Student: The target is acetone carboxylase, possibly just one domain of it.
Target sequence: MNFPGLSDTSSPSPSTPQCSAKGCRADAVWVLAWNNPKVHTPERRKTWLACEEHREHLSKFLGMRGFLKDVVRLTDWESSAADR
Starting binder, a 93-residue minibinder: NYYEELLRFIPSIFVAFVDVRRGGDMDDEEFERLYRIFRRQGVSRRELRRILRIVRRMDEEEIPRVFERIARRSRSEDEFIRRLLRYFRRRLQ

The two are predicted to dock like this:
């Protein structure tokens, strides 16, 4: 079982949201919304942020384990959060 | 079916530790759920918080190496947690 080195920024508060992949400093353009059933209630959503280059890799990792719930553009995520 | 459960269990613990290492917020409910997993092997809340503080300072590449090594040697959730605790307890001494 291989585990990638990942960074997760769950807050968009820093001046420019950045990709969560290890060593990556690119701007985030994607939000990967995920849930860990062992430690989260079913409605809880945590986020990892991804640039275009790392979107697929991070999505496949979370998707293979069933944690991934949604992959959306950061701008769409922020608009949806305002509507909630 | 217990091998299927172990394959889901280990990534759940791994992702929780990686999230902590990278500064993710762990609210009280997340912590308590994680604690319920570890307490079966004799871990107190205080000890788990100390373990998580070590995790926050670990080399990011060490976390997956430790988890992978322990996962290969473990045949159950309980055995995985016991081995993981042994790793961290040596670092608490």
């Amino acid at each position: 079982m291989n585990f990638p080195g990942l960074s997760d920024t769950s807050s968009p508060s820093p001046s420019t949201p950045q990709c969560s992949a290890k060593g990556c400093r690119a701007d985030a353009v994607w939000v990967l919304a995920w849930n860990n059933p062992k430690v989260h209630t079913p409605e809880r959503r945590k986020t990892w942020l991804a640039c275009e280059e790392h979107r697929e890799h991070l999505s496949k990792f979370l998707g293979m384990r069933g944690f991934l719930k949604d992959v959306v553009r950061l701008t769409d995520w922020e608009s949806s959060a305002a509507d909630r | 079916n217990y091998y299927e459960e172990l394959l889901r269990f280990i990534p759940s613990i791994f992702v929780a530790f990686v999230d902590v290492r990278r500064g993710g917020d762990m609210d009280d409910e997340e912590f308590e759920r994680l604690y319920r997993i570890f307490r079966r092997q004799g871990v107190s809340r205080r000890e788990l918080r100390r373990i998580l503080r070590i995790v926050r300072r670990m080399d990011e590449e060490e976390i997956p190496r430790v988890f992978e090594r322990i996962a290969r040697r473990s045949r159950s959730e309980d055995e995985f947690i016991r081995r993981l605790l042994r790793y961290f307890r040596r670092r608490l001494q």
Structures and binding outcomes here are all computed, not measured, so experiments might disagree with them.
The first mutation is F to W at position 14, in the binder's helix 1. F14 rests against the target's F3 and F61. What does a larger aromatic do there?

Tutor: It is predicted to be neutral, so F14 stays in the incumbent. W14 still lies on the target's F61, but touches R65 instead of F3. One aromatic replaces another and the greasy contact with F61 survives, which probably explains the small effect.

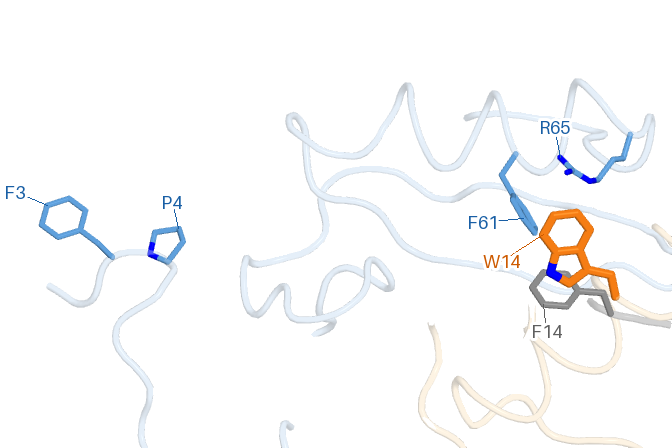
F14W on the binder, with the old side chain in gray, the new one in orange and the target's F3, P4, F61 and R65 in blue. Only one of the repeated predictions is pictured each time, with dashes for its possible hydrogen bonds; the discussion ignores those that don't recur across predictions.

Student: Next is P to N at position 11, near the start of the same helix. P11 sits against the target's R65 and F67, with no hydrogen bond. Does a polar side chain help or hurt?

Tutor: This mutant ranks far higher and becomes the new incumbent. N11 keeps both of P11's contacts and adds a hydrogen bond to the target's R65. The likely gain is polarity: asparagine can pair with the charged arginine, while proline's side chain has nothing to offer it.

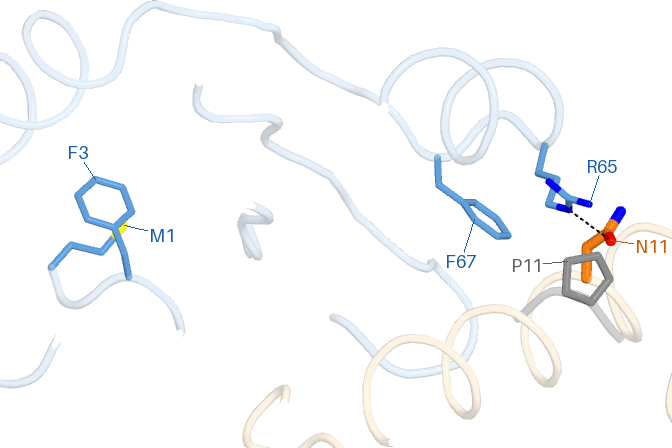
P11N on the binder, with the target's M1, F3, R65 and F67.

Student: With N11 in place, take R to Q at position 22, further along helix 1. R22 lies against the target's W48. Does losing the positive charge matter?

Tutor: The mutant scores level with the incumbent, so R22 stays. Q22 still covers the target's W48. Nearby, the binder's E61 loses its salt bridge with the target's K22, and the binder's R21 now sits close to that lysine, like charge near like. The kept W48 contact may explain why little changes overall.

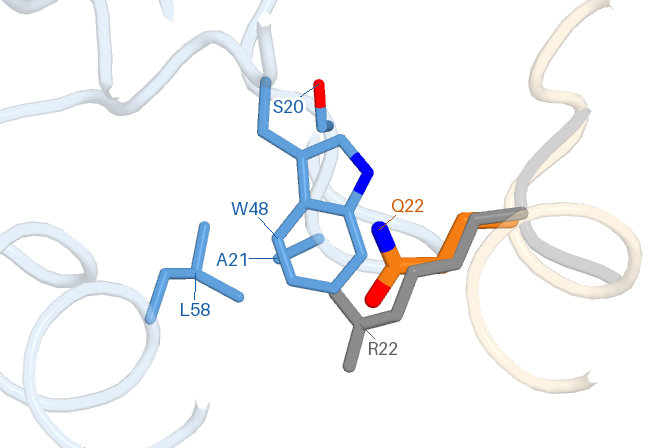
R22Q on the binder, with the target's S20, A21, W48 and L58.

Student: Now D to K at position 25, in the loop after helix 1. D25 makes a backbone hydrogen bond to the target's K46. Does reversing the side chain's charge upset that?

Tutor: Apparently not: the mutation is predicted to be harmless, though no improvement, and D25 is retained. K25 makes the same backbone hydrogen bond. Since the backbone does the work, the side chain's identity probably counts for little.

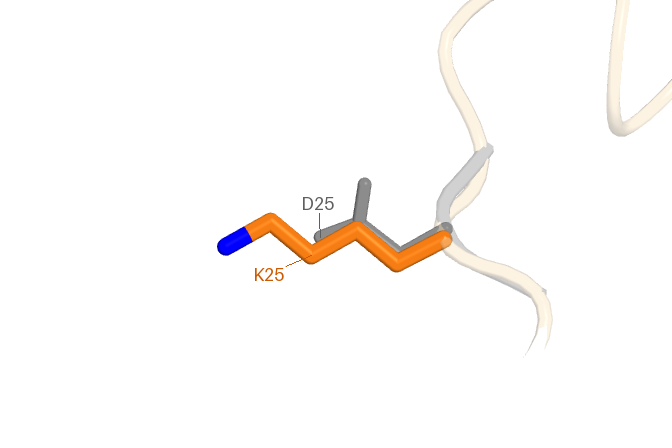
D25K on the binder, where no target residue is close enough to be drawn.

Student: Back to position 14, this time F to Y. In the incumbent, F14 touches the target's F61 and R65. Is an added hydroxyl useful?

Tutor: It makes no real difference, and F14 remains. Y14 touches the same two residues, and the binder's V15 also reaches the target's F61. The hydroxyl gains no hydrogen bond, which fits a neutral prediction.

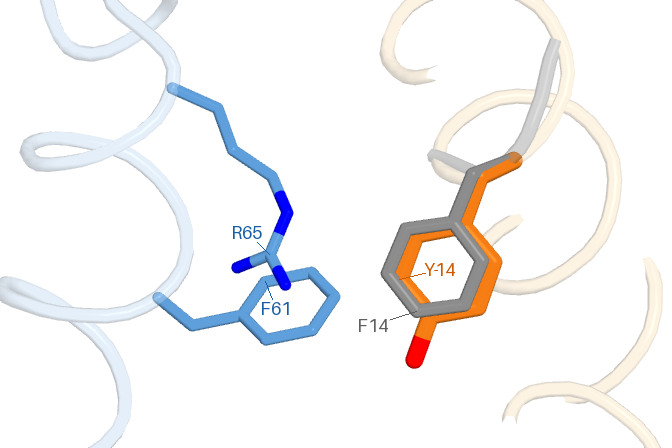
F14Y on the binder, with the target's F61 and R65.

Student: The next mutant carries three mutations: R to H at position 22, E to I at position 30 and R to M at position 33. R22 lies on the target's W48. In helix 2, E30 forms salt bridges with the target's R44 and K46 and a hydrogen bond to H40, while R33 touches V39 and H40. What happens when all three change?

Tutor: The mutant is predicted to bind far worse, and none of the three is kept. The model can't place it reliably on the target, so there are no new contacts to read. Losing E30's negative charge opposite two basic residues is a plausible contributor, but the three mutations can't be separated.

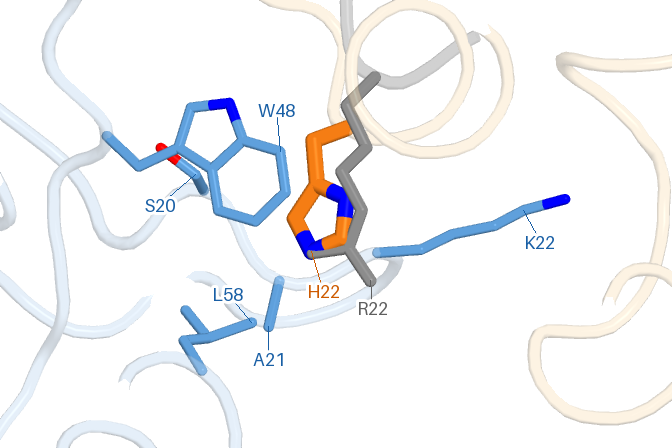
R22H, one of this mutant's three mutations, with the target's S20, A21, K22, W48 and L58.

Student: Now S to H at position 12, in helix 1. S12 hydrogen-bonds to the target's N36 through both backbone and side chain, and it touches K38. Can a bulkier ring take over?

Tutor: It roughly breaks even, so S12 stays. H12 keeps the backbone hydrogen bond but loses the side chain's. In return it lies against the target's N36, K38 and F67. Elsewhere, N11 loses its contact with the target's F67. Gains and losses seem to offset each other.

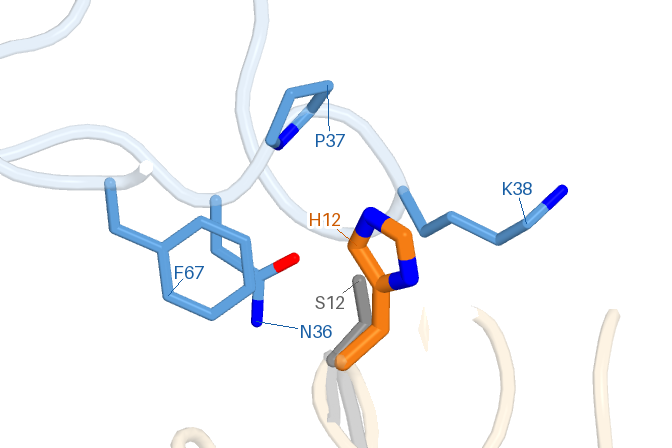
S12H on the binder, with the target's N36, P37, K38 and F67.

Student: Another triple: F to L at position 14, R to A at position 21 and R to Q at position 22. F14 touches the target's F61 and R65, R21 has no lasting contact, and R22 covers W48. How does the combination fare?

Tutor: It ranks higher, so L14, A21 and Q22 join N11 in the incumbent. L14 keeps F14's contacts. A21 makes a backbone hydrogen bond to the target's K22, and Q22 touches S20 and W48, with a hydrogen bond to W48. Removing two positive charges near the target's K22 may ease repulsion. Still, R22Q alone is neutral in an earlier background, and credit can't be divided among the three.

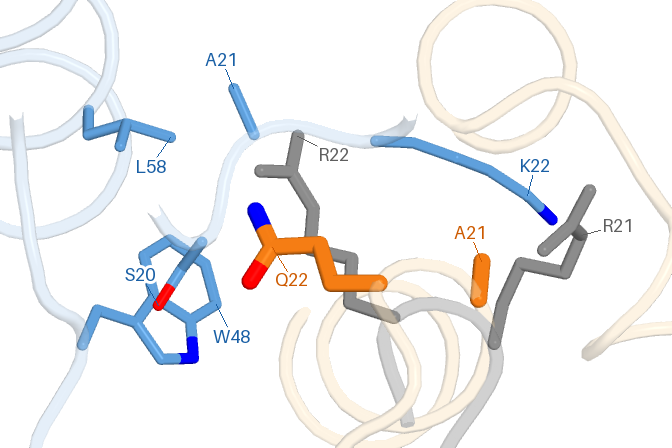
R21A and R22Q on the binder, with the target's S20, A21, K22, W48 and L58.

Student: Then Q to E at position 22. Q22 now touches the target's S20 and W48 and hydrogen-bonds to W48. Would a negative charge do better beside K22?

Tutor: No, this one scores below the incumbent, and Q22 stays. E22's side chain hydrogen-bonds to the backbone of the target's K22, but its contacts with S20 and W48 disappear. Perhaps a charged side chain is a poorer match for the aromatic W48 than a neutral one.

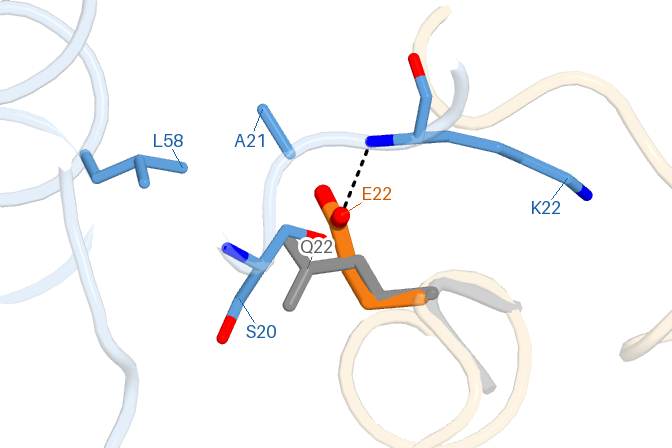
Q22E on the binder, with the target's S20, A21, K22 and L58.

Student: Next come V to I at position 15, R to K at position 57 and E to A at position 60. V15 sits among the target's W34, F61 and F67; R57 only grazes K22; E60, in helix 4, touches K22 and hydrogen-bonds to its backbone. Is anything gained?

Tutor: Nothing clear: the mutant ranks about equal, and the incumbent is unchanged. I15 keeps V15's contacts and adds the target's L62, K57 is still marginal, and A60 touches K22 without the hydrogen bond. I15's extra greasy contact may offset that loss, but the bundle can't prove it.

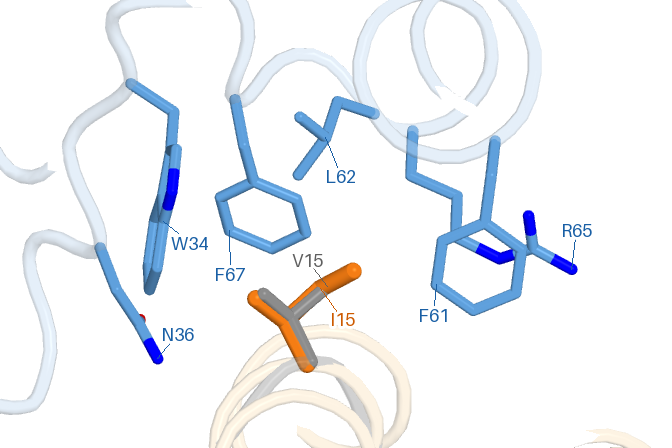
V15I, from this triple mutant, with the target's W34, N36, F61, L62, R65 and F67.

Student: Now V to I at position 18, A to I at position 21 and E to M at position 29. V18 lies on the target's W48 and F61, A21 makes its backbone hydrogen bond to K22, and E29 skims V39 and T41. Does more hydrophobic bulk pay?

Tutor: Not noticeably; the set is predicted to be neutral, and none of it is adopted. I18 holds the same contacts, I21 swaps the hydrogen bond for side-chain contact with the target's K22, and M29 rests on T41. The binder's E30 also loses its salt bridge with the target's R44. Small gains and losses probably cancel.

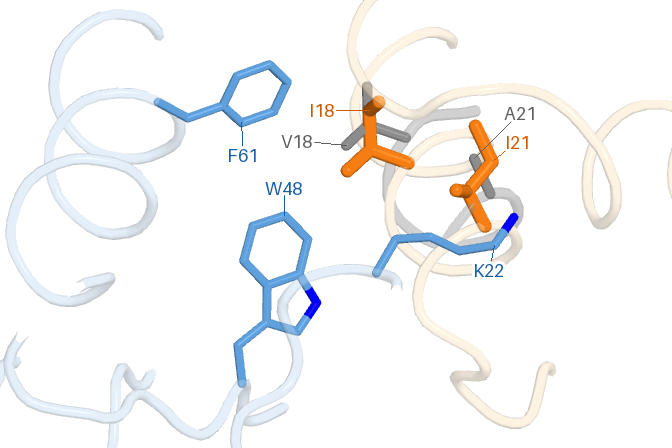
V18I and A21I on the binder, with the target's K22, W48 and F61.

Student: Next, N to M at position 11, V to I at position 15 and R to D at position 56. N11 hydrogen-bonds to the target's R65 and touches F67, V15 sits by W34, F61 and F67, and R56 makes a backbone hydrogen bond to K22. What does this mix do?

Tutor: It is predicted to bind worse, so N11, V15 and R56 all remain. M11 touches the target's M64, R65 and F67 but has no hydrogen bond to R65. I15 again reaches L62, and D56 keeps its backbone hydrogen bond. The lost polar link at position 11 is a reasonable suspect, though not an isolated one.

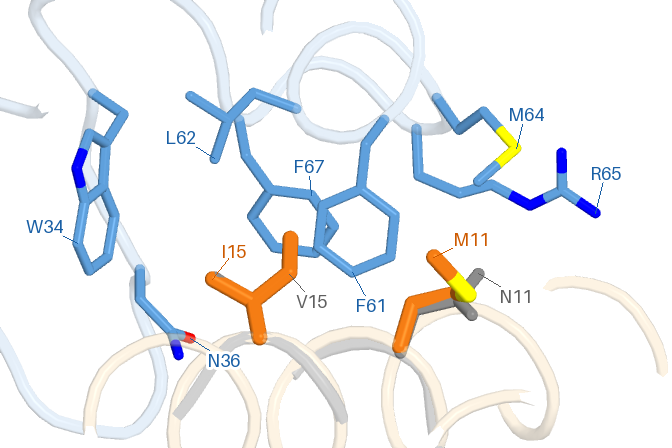
N11M and V15I on the binder, with the target's W34, N36, F61, L62, M64, R65 and F67.

Student: Then A to H at position 16, R to A at position 33 and M to L at position 58. A16 just brushes the target's N36, R33 touches V39 and hydrogen-bonds to the backbone of H40, and M58 makes a backbone hydrogen bond to K22. Can H16 make up for a lost arginine?

Tutor: Overall the mutant holds even with the incumbent, which stays as it is. H16 gains contact with the target's W34 and V39 plus a hydrogen bond to N36. A33 still meets V39 but loses the hydrogen bond, and L58 keeps its own. The new polar contact may balance the lost one.

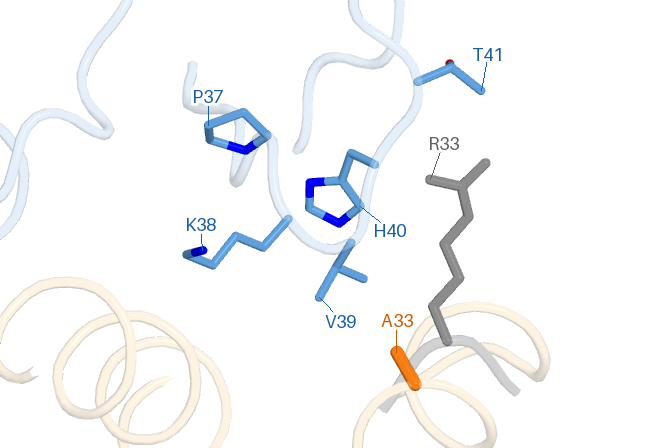
R33A, from this triple mutant, with the target's P37, K38, V39, H40 and T41.

Student: Now L to P at position 14, Q to E at position 22 and D to N at position 27. L14 touches the target's F61 and R65, Q22 contacts S20 and W48, and D27 forms a salt bridge with R44. How much does this cost?

Tutor: A great deal: the mutant ranks far lower and is dropped. P14 has no lasting target contact, E22 touches S20 and W48 without the hydrogen bond, and N27 loses the salt bridge. N11's hydrogen bond to the target's R65 goes too. Proline tends to disrupt helices, so P14 is a likely culprit, but Q22E is already predicted to be harmful alone and D27N removes a useful charge.

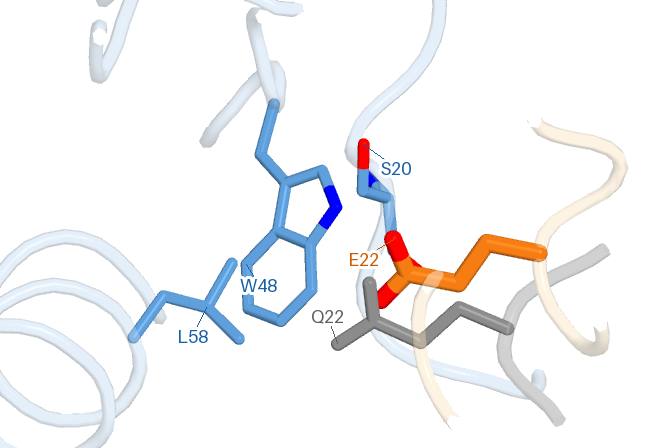
Q22E, from this triple mutant, with the target's S20, W48 and L58.

Student: A single mutation next: E to Q at position 60. E60 touches the target's K22 and hydrogen-bonds to its backbone. Is the negative charge needed?

Tutor: Seemingly not, as the mutant scores on a par with the incumbent; E60 is kept. Q60 makes the same contact and the same hydrogen bond, which don't depend on a full charge. Q22 does lose its contact with the target's S20 and its hydrogen bond to W48, with no visible penalty.

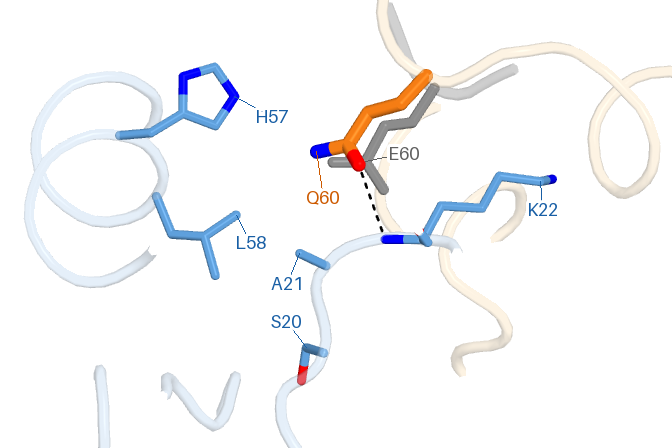
E60Q on the binder, with the target's S20, A21, K22, H57 and L58.

Student: And L to M at position 14, E to L at position 30 and R to N at position 33? L14 touches the target's F61 and R65, E30 has its salt bridges with R44 and K46 and its hydrogen bond to H40, and R33 touches V39 and hydrogen-bonds to the backbone of H40.

Tutor: Together they are predicted to be deleterious, and the incumbent stands. M14 keeps L14's contacts. L30 touches only the target's V39, and N33 hydrogen-bonds to V39's backbone instead of H40's. The binder's E29 picks up a salt bridge with R44, but N11 loses its hydrogen bond to R65. Trading E30's charge for grease beside basic residues is a likely cost, though the bundle leaves it unproven.

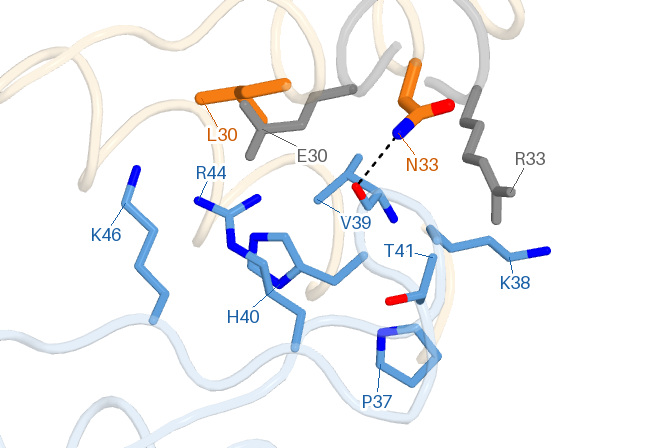
E30L and R33N on the binder, with the target's P37, K38, V39, H40, T41, R44 and K46.

Student: So which design finishes on top, and how does it differ from the start?

Tutor: The one with P11N, F14L, R21A and R22Q, which ranks far above the starting design.
Final sequence: NYYEELLRFINSILVAFVDVAQGGDMDDEEFERLYRIFRRQGVSRRELRRILRIVRRMDEEEIPRVFERIARRSRSEDEFIRRLLRYFRRRLQ

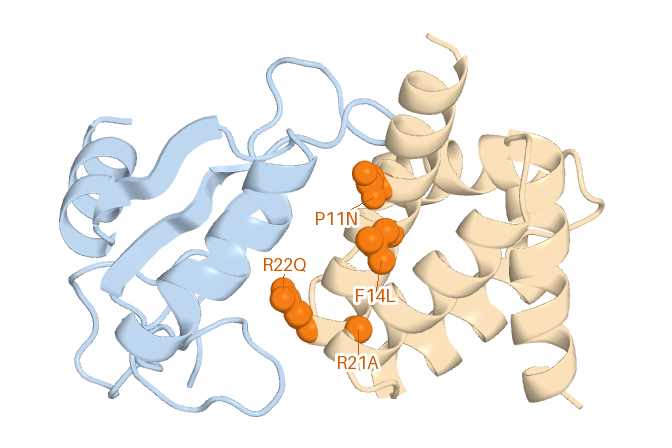
The whole final complex, with the target in pale blue, the binder in pale orange and the side chains that differ from the start as orange spheres.

Student: What does this target want from a binder, then?

Tutor: The predictions favor a helix 1 that is greasy in the middle and polar at chosen points. Position 11 wants a side chain that can hydrogen-bond to the target's R65; asparagine is the clearest single gain. Position 14 wants a hydrophobic side chain against F61: phenylalanine, tyrosine and tryptophan look interchangeable, leucine belongs to a successful bundle, and proline is best avoided. Positions 15 and 18 suit valine against the target's aromatics, and isoleucine brings no clear gain.

Student: And the more polar positions?

Tutor: At position 22, neutral glutamine looks safer than glutamate beside W48. Position 30 favors an acid facing the target's R44 and K46; both mutants with a greasy residue there do worse, though always alongside other changes. D19 and D27 also form salt bridges with K46 and R44, so keeping them acidic is sensible, if barely tested. Positions 12, 25 and 60 are more forgiving: their single mutations are neutral, and at 12 and 25 the backbone hydrogen bond survives. The main things to avoid are losing the polar link to R65, putting grease opposite the basic patch, and breaking helix 1.